Designing an antibody Fv against a RelE/ParE family toxin

The site on this target, a type II toxin-antitoxin system RelE/ParE family toxin from Myxococcota, poses a mixed chemical problem. Its helices present greasy side chains among acidic ones, with a strand and an arginine-bearing loop alongside, so a binder must cover hydrocarbon without stranding charges. All structures and binding effects described here are inferred by computation, not observed.

Target: MKRTLRVLPDAEAELQSAAMWYEEKRRGLGIEFVAVVDRAFQSVLENPEACPVWRPDRPYRKRLLKRFPYVVFFSVDAATVEIVAVAHAKRRPGYWLDRRR

Starting Fv: VH: EVQLVESGPALVKPTQTLTLTCSFSGFSFTPIFNYGSWIRQPPGKALEWLALININEGTNYITYSSSLKTRLTISKDTSKSQVVLTMTNMDPVDTATYYCARHELELGELYLGLYLWGRGTLVTVSS VL: QPVLTQPPSASGTPGQRVTISCSGSSSNFGDLYISWYQQVPGTAPKLLIYGDNNRPSGVPDRFSGSKSATSASLAISGLQSEDEADYYCAAVENIFFGSMVFGGGTKLTVL

A model of the two together, with the target as the first chain:
């Protein structure tokens, strides 16, 4: 059964901001970042339950990005994978929890 | 084999709304960030980009040409493998070949270019 | 939206190297990504160069692209009669996605 992918506006903004930051560091690096995120989103969509649960009392899972210090946080139900954050690993855990309104 | 085919009316009267459909086949939605664009070309004139939309299921990511955005609407029907462009208030200066094209395909990465093009459809706007 | 300016025409003889320029009106041209398209009359455009200087599979290596802070160039070495076509540059404003703009096109004649 095929789920749809939904990226919350704040997660989309994080993705764009990170990509532009990497692009400023080295031309083309932002493109590489987006490609890694795209692969992570594909992986999550294909098998979301292979990703570790973030915390036992919260309905979120995580996917660590290759090469970049970022983590994709998402929730999943029967119809939808919802990306709630594209978070730098050093940010306060759970800063994104208020986004699902 | 990946293919893009434009369809729509060959003749439109001034003030009417144009609806164009891009049908695509033979491709996988492997990349999540996968975009289709519409481009037009008046006879003997330059290419003009019109709009883009992501063609995968889910949230719409849409951008319009700034000069034409009030006249354009782009949408998708992923169950039919179609992207649809509407353009309101057509005028004889809008006579052009209209192309659909894709930004990304074979590499699983964002291309910063239009890799695959349909063969185009000529739309003439005349009384 | 940036404005991309191309010479309206260019010419060369078989075997020659020809360059086609694309200059931008915007102060942020250096940040844009440039792509190049070949259009044989009566056909759809074909991507030659993306991301300033990359060739997609199937494009001969005699086509090359380069870019500076204010301009971009398409170079065609070993010019062949089949290279007679219109050539367009285009810019993409955002690496995530973004609006595109095309140059006015350059008609290349092979003498």
């Amino acid at each position: 059964m095929k789920r749809t992918l939904r990226v919350l506006p704040d997660a989309e903004a994080e993705l764009q901001s990170a990509a532009m930051w990497y692009e400023e560091k080295r031309r083309g690096l932002g493109i590489e970042f987006v490609a890694v995120v795209d692969r992570a989103f594909q992986s999550v969509l294909e098998n979301p339950e292979a990703c570790p649960v973030w915390r036992p009392d919260r309905p979120y899972r995580k996917r660590l990005l290759k090469r970049f210090p970022y983590v994709v946080f998402f929730s999943v139900d029967a119809a939808t994978v919802e990306i709630v954050a594209v978070a730098h690993a050093k940010r306060r855990p759970g800063y994104w929890l208020d986004r699902r309104r | 084999e990946v293919q893009l085919v434009e369809s729509g009316p060959a003749l439109v009267k001034p003030t009417q709304t144009l609806t164009l459909t891009c049908s695509f086949s033979g491709f996988s939605f492997t990349p999540i960030f996968n975009y289709g664009s519409w481009i037009r070309q008046p006879p003997g004139k330059a290419l003009e980009w019109l709009a883009l939309i992501n063609i995968n299921e889910g949230t719409n990511y849409i951008t319009y040409s700034s000069s034409l955005k009030t006249r354009l609407t782009i949408s998708k029907d992923t169950s039919k493998s179609q992207v649809v462009l509407t353009m309101t208030n057509m005028d004889p200066v809008d006579t052009a070949t209209y192309y659909c094209a894709r930004h990304e395909l074979e590499l699983g990465e964002l291309y910063l270019g239009l890799y695959l093009w349909g063969r185009g459809t000529l739309v003439t706007v005349s009384s | 939206q940036p404005v991309l300016t191309q010479p309206p025409s260019a010419s060369g003889t078989p075997g020659q190297r020809v360059t086609i320029s694309c200059s931008g009106s915007s102060s942020n041209f250096g940040d844009l990504y440039i792509s190049w398209y070949q259009q044989v009359p009566g056909t759809a455009p074909k991507l030659l160069i993306y991301g300033d200087n990359n060739r997609p599979s199937g494009v001969p290596d005699r086509f090359s692209g380069s870019k500076s802070a204010t301009s971009a160039s398409l170079a065609i070495s070993g010019l062949q009669s089949e290279d007679e076509a219109d050539y367009y540059c285009a810019a993409v404003e955002n690496i995530f996605f973004g609006s595109m703009v095309f140059g006015g096109g350059t008609k290349l004649t092979v003498l």

Numbering runs sequentially along each chain. H: and L: mark the binder's heavy and light chains, and unprefixed residues belong to the target. The starting design is the first lead, and each candidate is built on the current lead and compared with it.

1. The first candidate swaps H:tyrosine 61 to arginine, L:tyrosine 33 to asparagine and L:phenylalanine 97 to isoleucine, and predicted binding is greatly reduced. In the lead, H:Tyr61 rests on Glu12, L:Phe97 grazes Gln16, and L:Tyr33 covers Arg27 and Ile31 while hydrogen-bonding to Glu23 and the Gly28 backbone. No reliable pose emerges, perhaps because too much aromatic surface goes at once.

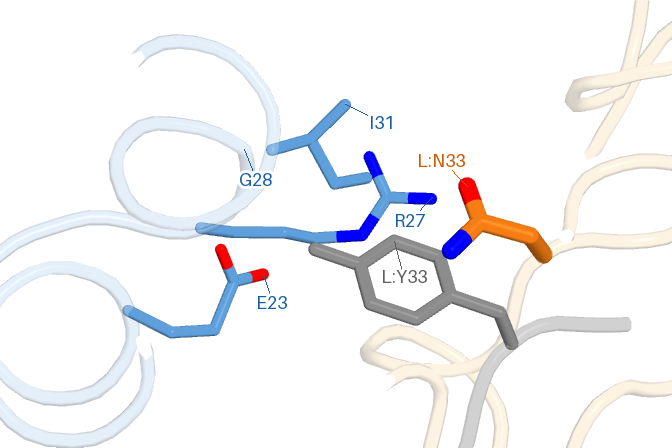
L:tyrosine 33 to asparagine near Glu23, Arg27, Gly28 and Ile31, with the old side chain gray, the new one orange and target residues blue. Only one of the repeated predictions is pictured each time, with dashes for its possible hydrogen bonds; the text goes by what most predictions agree on, which may be fewer bonds.

2. With L:aspartate 31 to arginine and L:tyrosine 33 to phenylalanine, predicted binding is improved. In CDR-L1, the ring gives up its hydrogen bonds but still covers Arg27 and Ile31. The arginine only brushes Glu24 and Arg27, though its charge may suit the nearby glutamates better than aspartate's. Elsewhere, H:Ile32 reaches Leu5, H:Phe33 reaches Val37, and H:Gly58 bonds backbone to backbone with Val7. Neither swap can be credited alone; both enter the current lead.

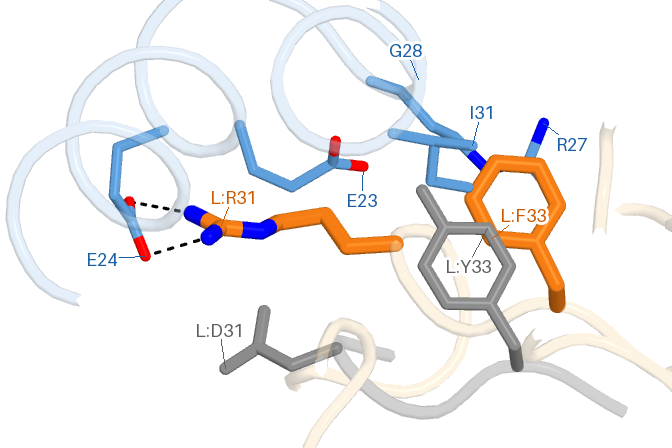
L:tyrosine 33 to phenylalanine and L:aspartate 31 to arginine, with Glu23, Glu24, Arg27 and Ile31.

3. Combining H:tyrosine 111 to leucine, H:leucine 112 to lysine and L:phenylalanine 33 to tyrosine is predicted to be harmful. The tyrosine regains its hydrogen bonds, and H:111 makes no lasting contact either way. H:Lys112, however, abandons Ile31, plausibly because a charged side chain is a poor partner for it. The pose moves, and CDR-H1 loses Leu5 and its backbone bonds to Asp38 and Gln42.

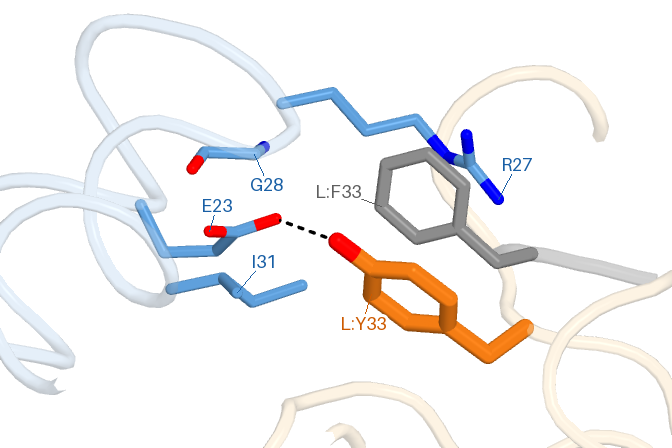
L:phenylalanine 33 to tyrosine beside Glu23, Arg27, Gly28 and Ile31.

4. Swapping H:phenylalanine 33 to glutamate, H:asparagine 60 to glycine and H:leucine 112 to isoleucine sharply reduces predicted binding. No dependable pose remains to inspect. H:Asn60 only skimmed Glu12 and H:Leu112 touched Ile31, but H:Phe33 lay against Leu15, Val34, Val37, Asp38 and Phe41. A carboxylate in that greasy patch, next to an aspartate, is the likeliest culprit.

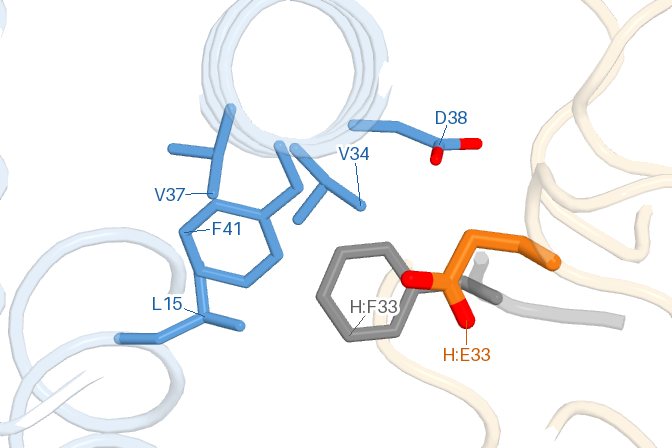
H:phenylalanine 33 to glutamate, laid onto the earlier pose, among Leu15, Val34, Val37, Asp38 and Phe41.

5. Pairing H:glutamate 57 to lysine with L:phenylalanine 33 to tyrosine leaves predicted binding reduced. The lysine gives up a faint touch on Thr4 from CDR-H2. The tyrosine again bonds to Glu23 and Gly28, and again CDR-H1 loses Leu5 and its backbone bonds to Asp38 and Gln42. This hints at a trade-off between the two ends of the interface.

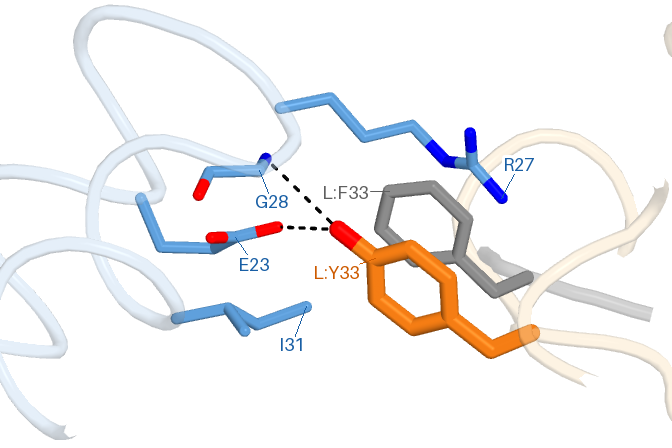
L:phenylalanine 33 to tyrosine, shown with Glu23, Arg27, Gly28 and Ile31.

6. Together, H:isoleucine 32 to leucine, L:isoleucine 95 to threonine and L:phenylalanine 96 to leucine are predicted to be very harmful. H:Leu32 keeps Phe41 and finds Leu15 but leaves Leu5, Asp38 and Gln42. In CDR-L3, L:Thr95 loses Ile31, and L:Leu96 holds Val34 without Ala19 or Met20. The backbone bond to Val7 also goes. Side-chain shape and size seem to matter here, beyond simple greasiness.

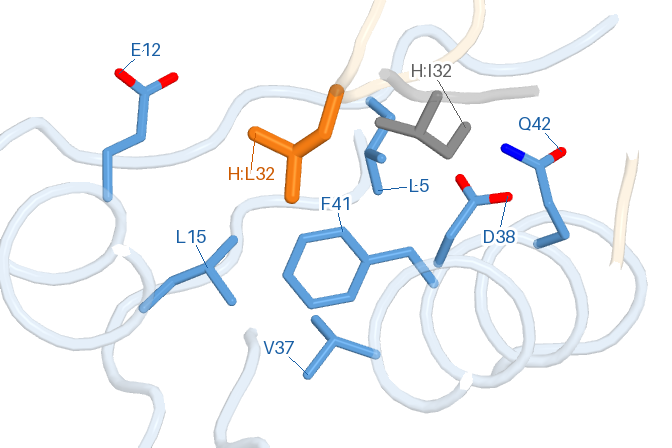
H:isoleucine 32 to leucine, with Leu5, Leu15, Asp38, Phe41 and Gln42.

7. Predicted binding is much reduced by H:leucine 105 to aspartate, H:tyrosine 111 to serine and L:phenylalanine 96 to isoleucine. Neither CDR-H3 position holds the target before or after. L:Ile96 keeps Val34 but exchanges Ala19 and Met20 for Leu15 and a backbone bond to Gln16. The binder settles differently, and its new light-chain contacts apparently do not repay the heavy chain's lost bonds to Val7 and Gln42.

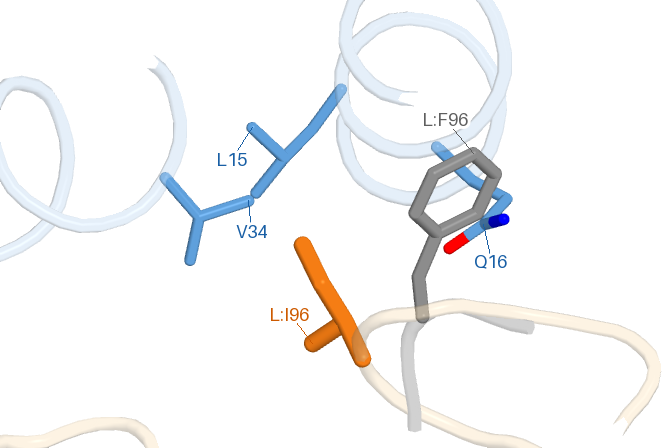
L:phenylalanine 96 to isoleucine, with the old binder laid onto the new pose, near Leu15, Gln16 and Val34.

8. This candidate takes H:isoleucine 32 to asparagine and H:leucine 105 to asparagine, and predicted binding is heavily reduced. The complex cannot be placed with confidence. H:Leu105 had no steady partner, whereas H:Ile32 nestled against Leu5, Asp38, Phe41 and Gln42, so a polar amide replacing that hydrocarbon is the more probable cause.

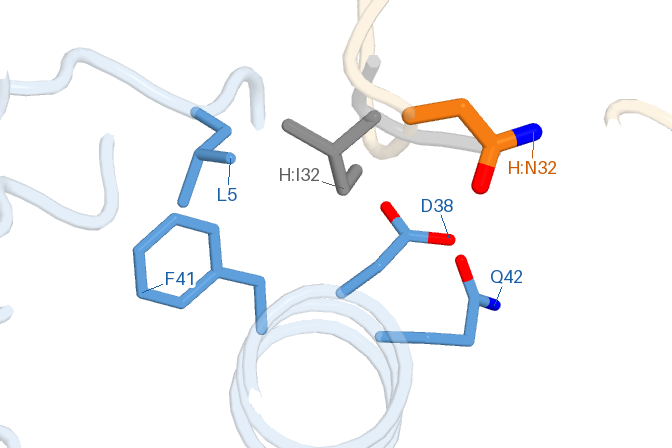
H:isoleucine 32 to asparagine, with Leu5, Asp38, Phe41 and Gln42.

9. The swaps H:leucine 105 to tyrosine, L:arginine 31 to asparagine and L:leucine 32 to asparagine are predicted to be strongly harmful. The tyrosine gains Val34 and Asp38, L:Asn31 no longer approaches Glu24, and L:Asn32 keeps the backbone bond to Arg27. The pose shifts, costing CDR-H1 its backbone bonds to Asp38 and Gln42. The new ring may be competing with that loop for the same helix.

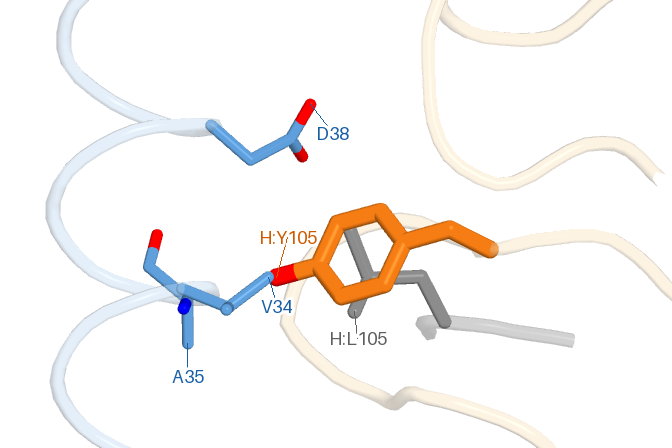
H:leucine 105 to tyrosine beside Val34, Ala35 and Asp38.

10. With H:phenylalanine 33 to leucine, H:glutamate 57 to glutamine and L:phenylalanine 96 to valine, predicted binding is severely reduced. No credible pose results. H:Glu57 was peripheral, but both phenylalanines met Val34, one also covering Leu15 and Phe41, the other Ala19 and Met20. Smaller aliphatic side chains probably cannot span this surface.

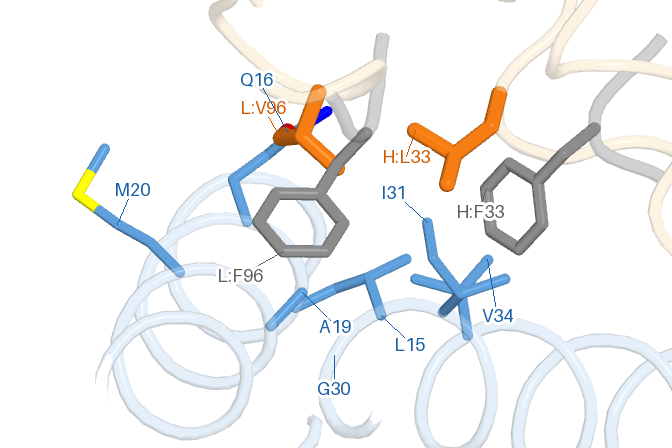
L:phenylalanine 96 to valine and H:phenylalanine 33 to leucine, around Leu15, Ala19, Met20 and Val34.

11. Combining H:leucine 107 to arginine, H:leucine 110 to tyrosine and L:phenylalanine 33 to tyrosine is predicted to be helpful. H:Tyr110 reaches Ile31, which the leucine did not, while H:Arg107 finds no steady partner. L:Tyr33 recovers its hydrogen bonds with the same CDR-H1 losses as before, but H:Ile32 now gains Val7. Since this tyrosine also appeared in candidates 3 and 5, the CDR-H3 swaps may make the difference. All three pass into the current lead.

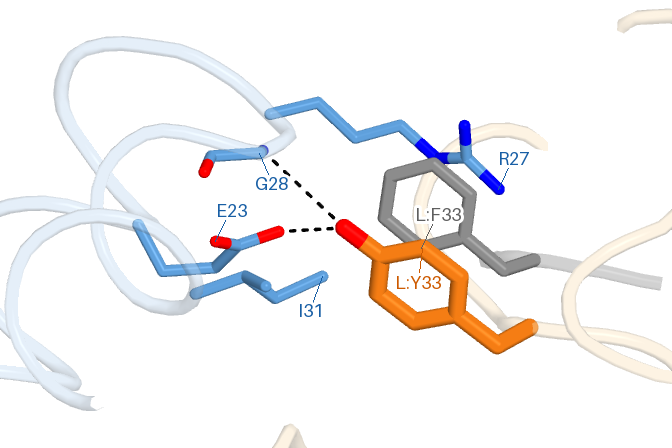
L:phenylalanine 33 to tyrosine, facing Glu23, Arg27, Gly28 and Ile31.

12. After H:asparagine 56 to serine, H:threonine 59 to serine and L:methionine 100 to glutamate, predicted binding is improved. H:Ser59 hydrogen-bonds to Glu12, which threonine only grazed; the other swapped positions stay off the target. H:Asn54 also bonds to Glu12, H:Tyr61 leans on it, and L:Phe97 gains Gln16, although L:Phe96 loses Met20. Supplying that carboxylate with donors is a reasonable explanation, though no swap is isolated. This becomes the current lead.

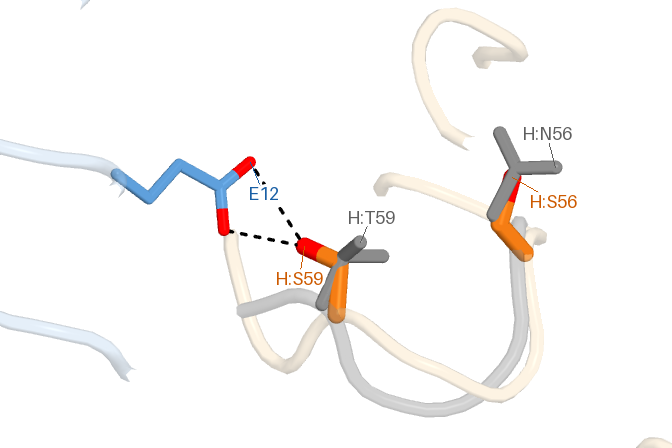
H:threonine 59 to serine and H:asparagine 56 to serine, with Glu12.

13. Taking H:threonine 30 to aspartate, H:glutamate 57 to proline and H:tyrosine 115 to aspartate reduces predicted binding. H:Thr30 hydrogen-bonded to Asp38; the aspartate instead sets one negative charge beside another, which probably repels. The other two positions lack stable contacts throughout, and L:Asn94 slips off Met20.

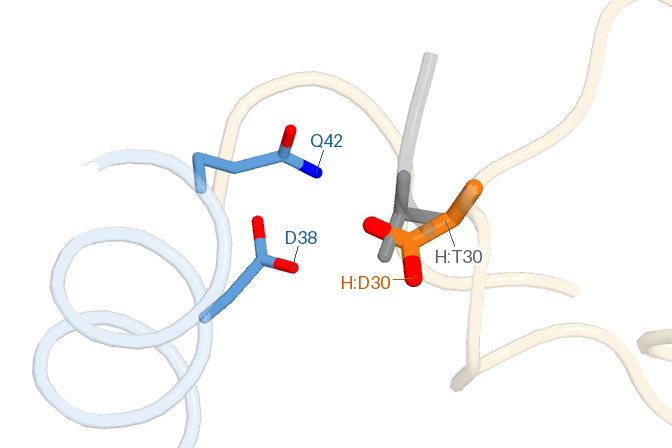
H:threonine 30 to aspartate near Asp38 and Gln42.

14. A candidate with H:phenylalanine 29 to arginine, H:leucine 112 to valine and L:aspartate 52 to tryptophan has greatly reduced predicted binding. The tryptophan lies against Arg27 but forfeits the salt bridge, the shorter valine misses Ile31, and H:Arg29 drops a marginal contact with Gln42. The binder also shifts, releasing Val7 and Val37 from CDR-H1. Any of these losses could contribute.

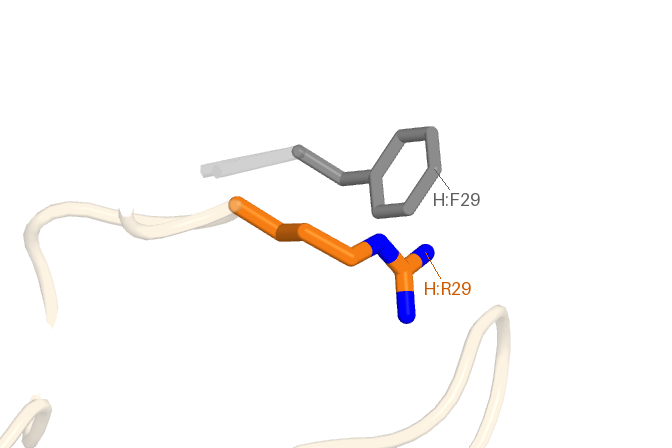
H:phenylalanine 29 to arginine, with no target residue near enough to draw.

15. The swaps H:glycine 58 to aspartate, H:tyrosine 111 to aspartate and L:isoleucine 95 to threonine are predicted to be highly harmful. H:Asp58 preserves the backbone bond to Val7 and touches Leu5, while H:111 remains uninvolved. L:Thr95 leaves Ala19, Glu23, Gly30 and Ile31, merely skimming Gln16 and Met20, and H:Thr30 loses Asp38. As in candidate 6, threonine seems too small and polar for this spot.

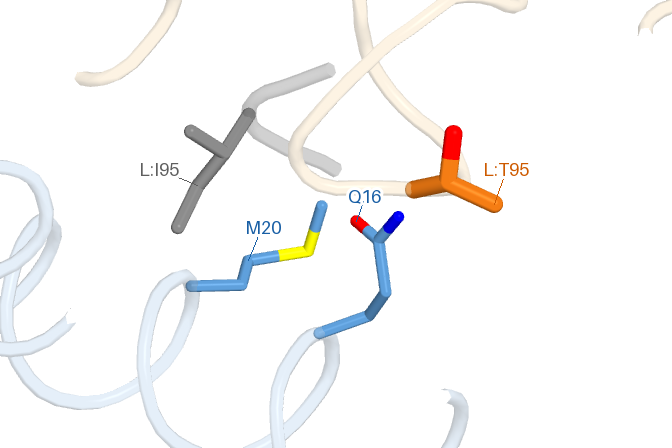
L:isoleucine 95 to threonine, with the old binder laid onto the new pose, near Gln16 and Met20.

The best design is candidate 12, with a confidently modelled interface and predicted binding greatly improved over the start. It carries H:Ser56, H:Ser59, H:Arg107, H:Tyr110, L:Arg31 and L:Glu100, with L:33 back to tyrosine.

Final Fv: VH: EVQLVESGPALVKPTQTLTLTCSFSGFSFTPIFNYGSWIRQPPGKALEWLALINISEGSNYITYSSSLKTRLTISKDTSKSQVVLTMTNMDPVDTATYYCARHELERGEYYLGLYLWGRGTLVTVSS VL: QPVLTQPPSASGTPGQRVTISCSGSSSNFGRLYISWYQQVPGTAPKLLIYGDNNRPSGVPDRFSGSKSATSASLAISGLQSEDEADYYCAAVENIFFGSEVFGGGTKLTVL

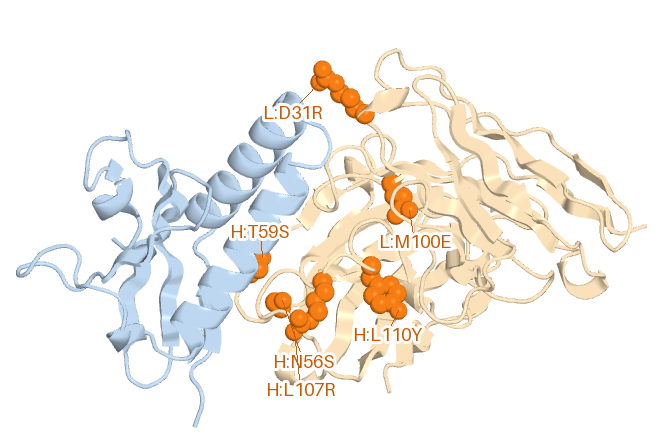
The whole final complex, with the target pale blue, the binder pale orange and side chains that differ from the start as orange spheres.

The predictions favor a hydrophobic center with substantial side chains: H:Ile32 on Val7 and Phe41, H:Phe33 on Leu15, Val34 and Val37, L:Phe96 on Val34, and L:Ile95 and H:Leu112 on Ile31. L:33 calls for an aromatic ring over Arg27 and Ile31, and both tyrosine and phenylalanine appear in leads.

Around that center they favor complementary polar groups: H:Asn54 and H:Ser59 for Glu12, H:Thr30 for Asp38, and salt bridges from L:Arg31 to Glu24 and L:Asp52 to Arg27. Backbone bonds to Val7 and Arg27 hold the flanks. They argue against shrinking the central side chains or making them polar, placing acids beside Asp38, and adding contacts that displace CDR-H1. Because the swaps always came in groups, each single-position preference remains an inference.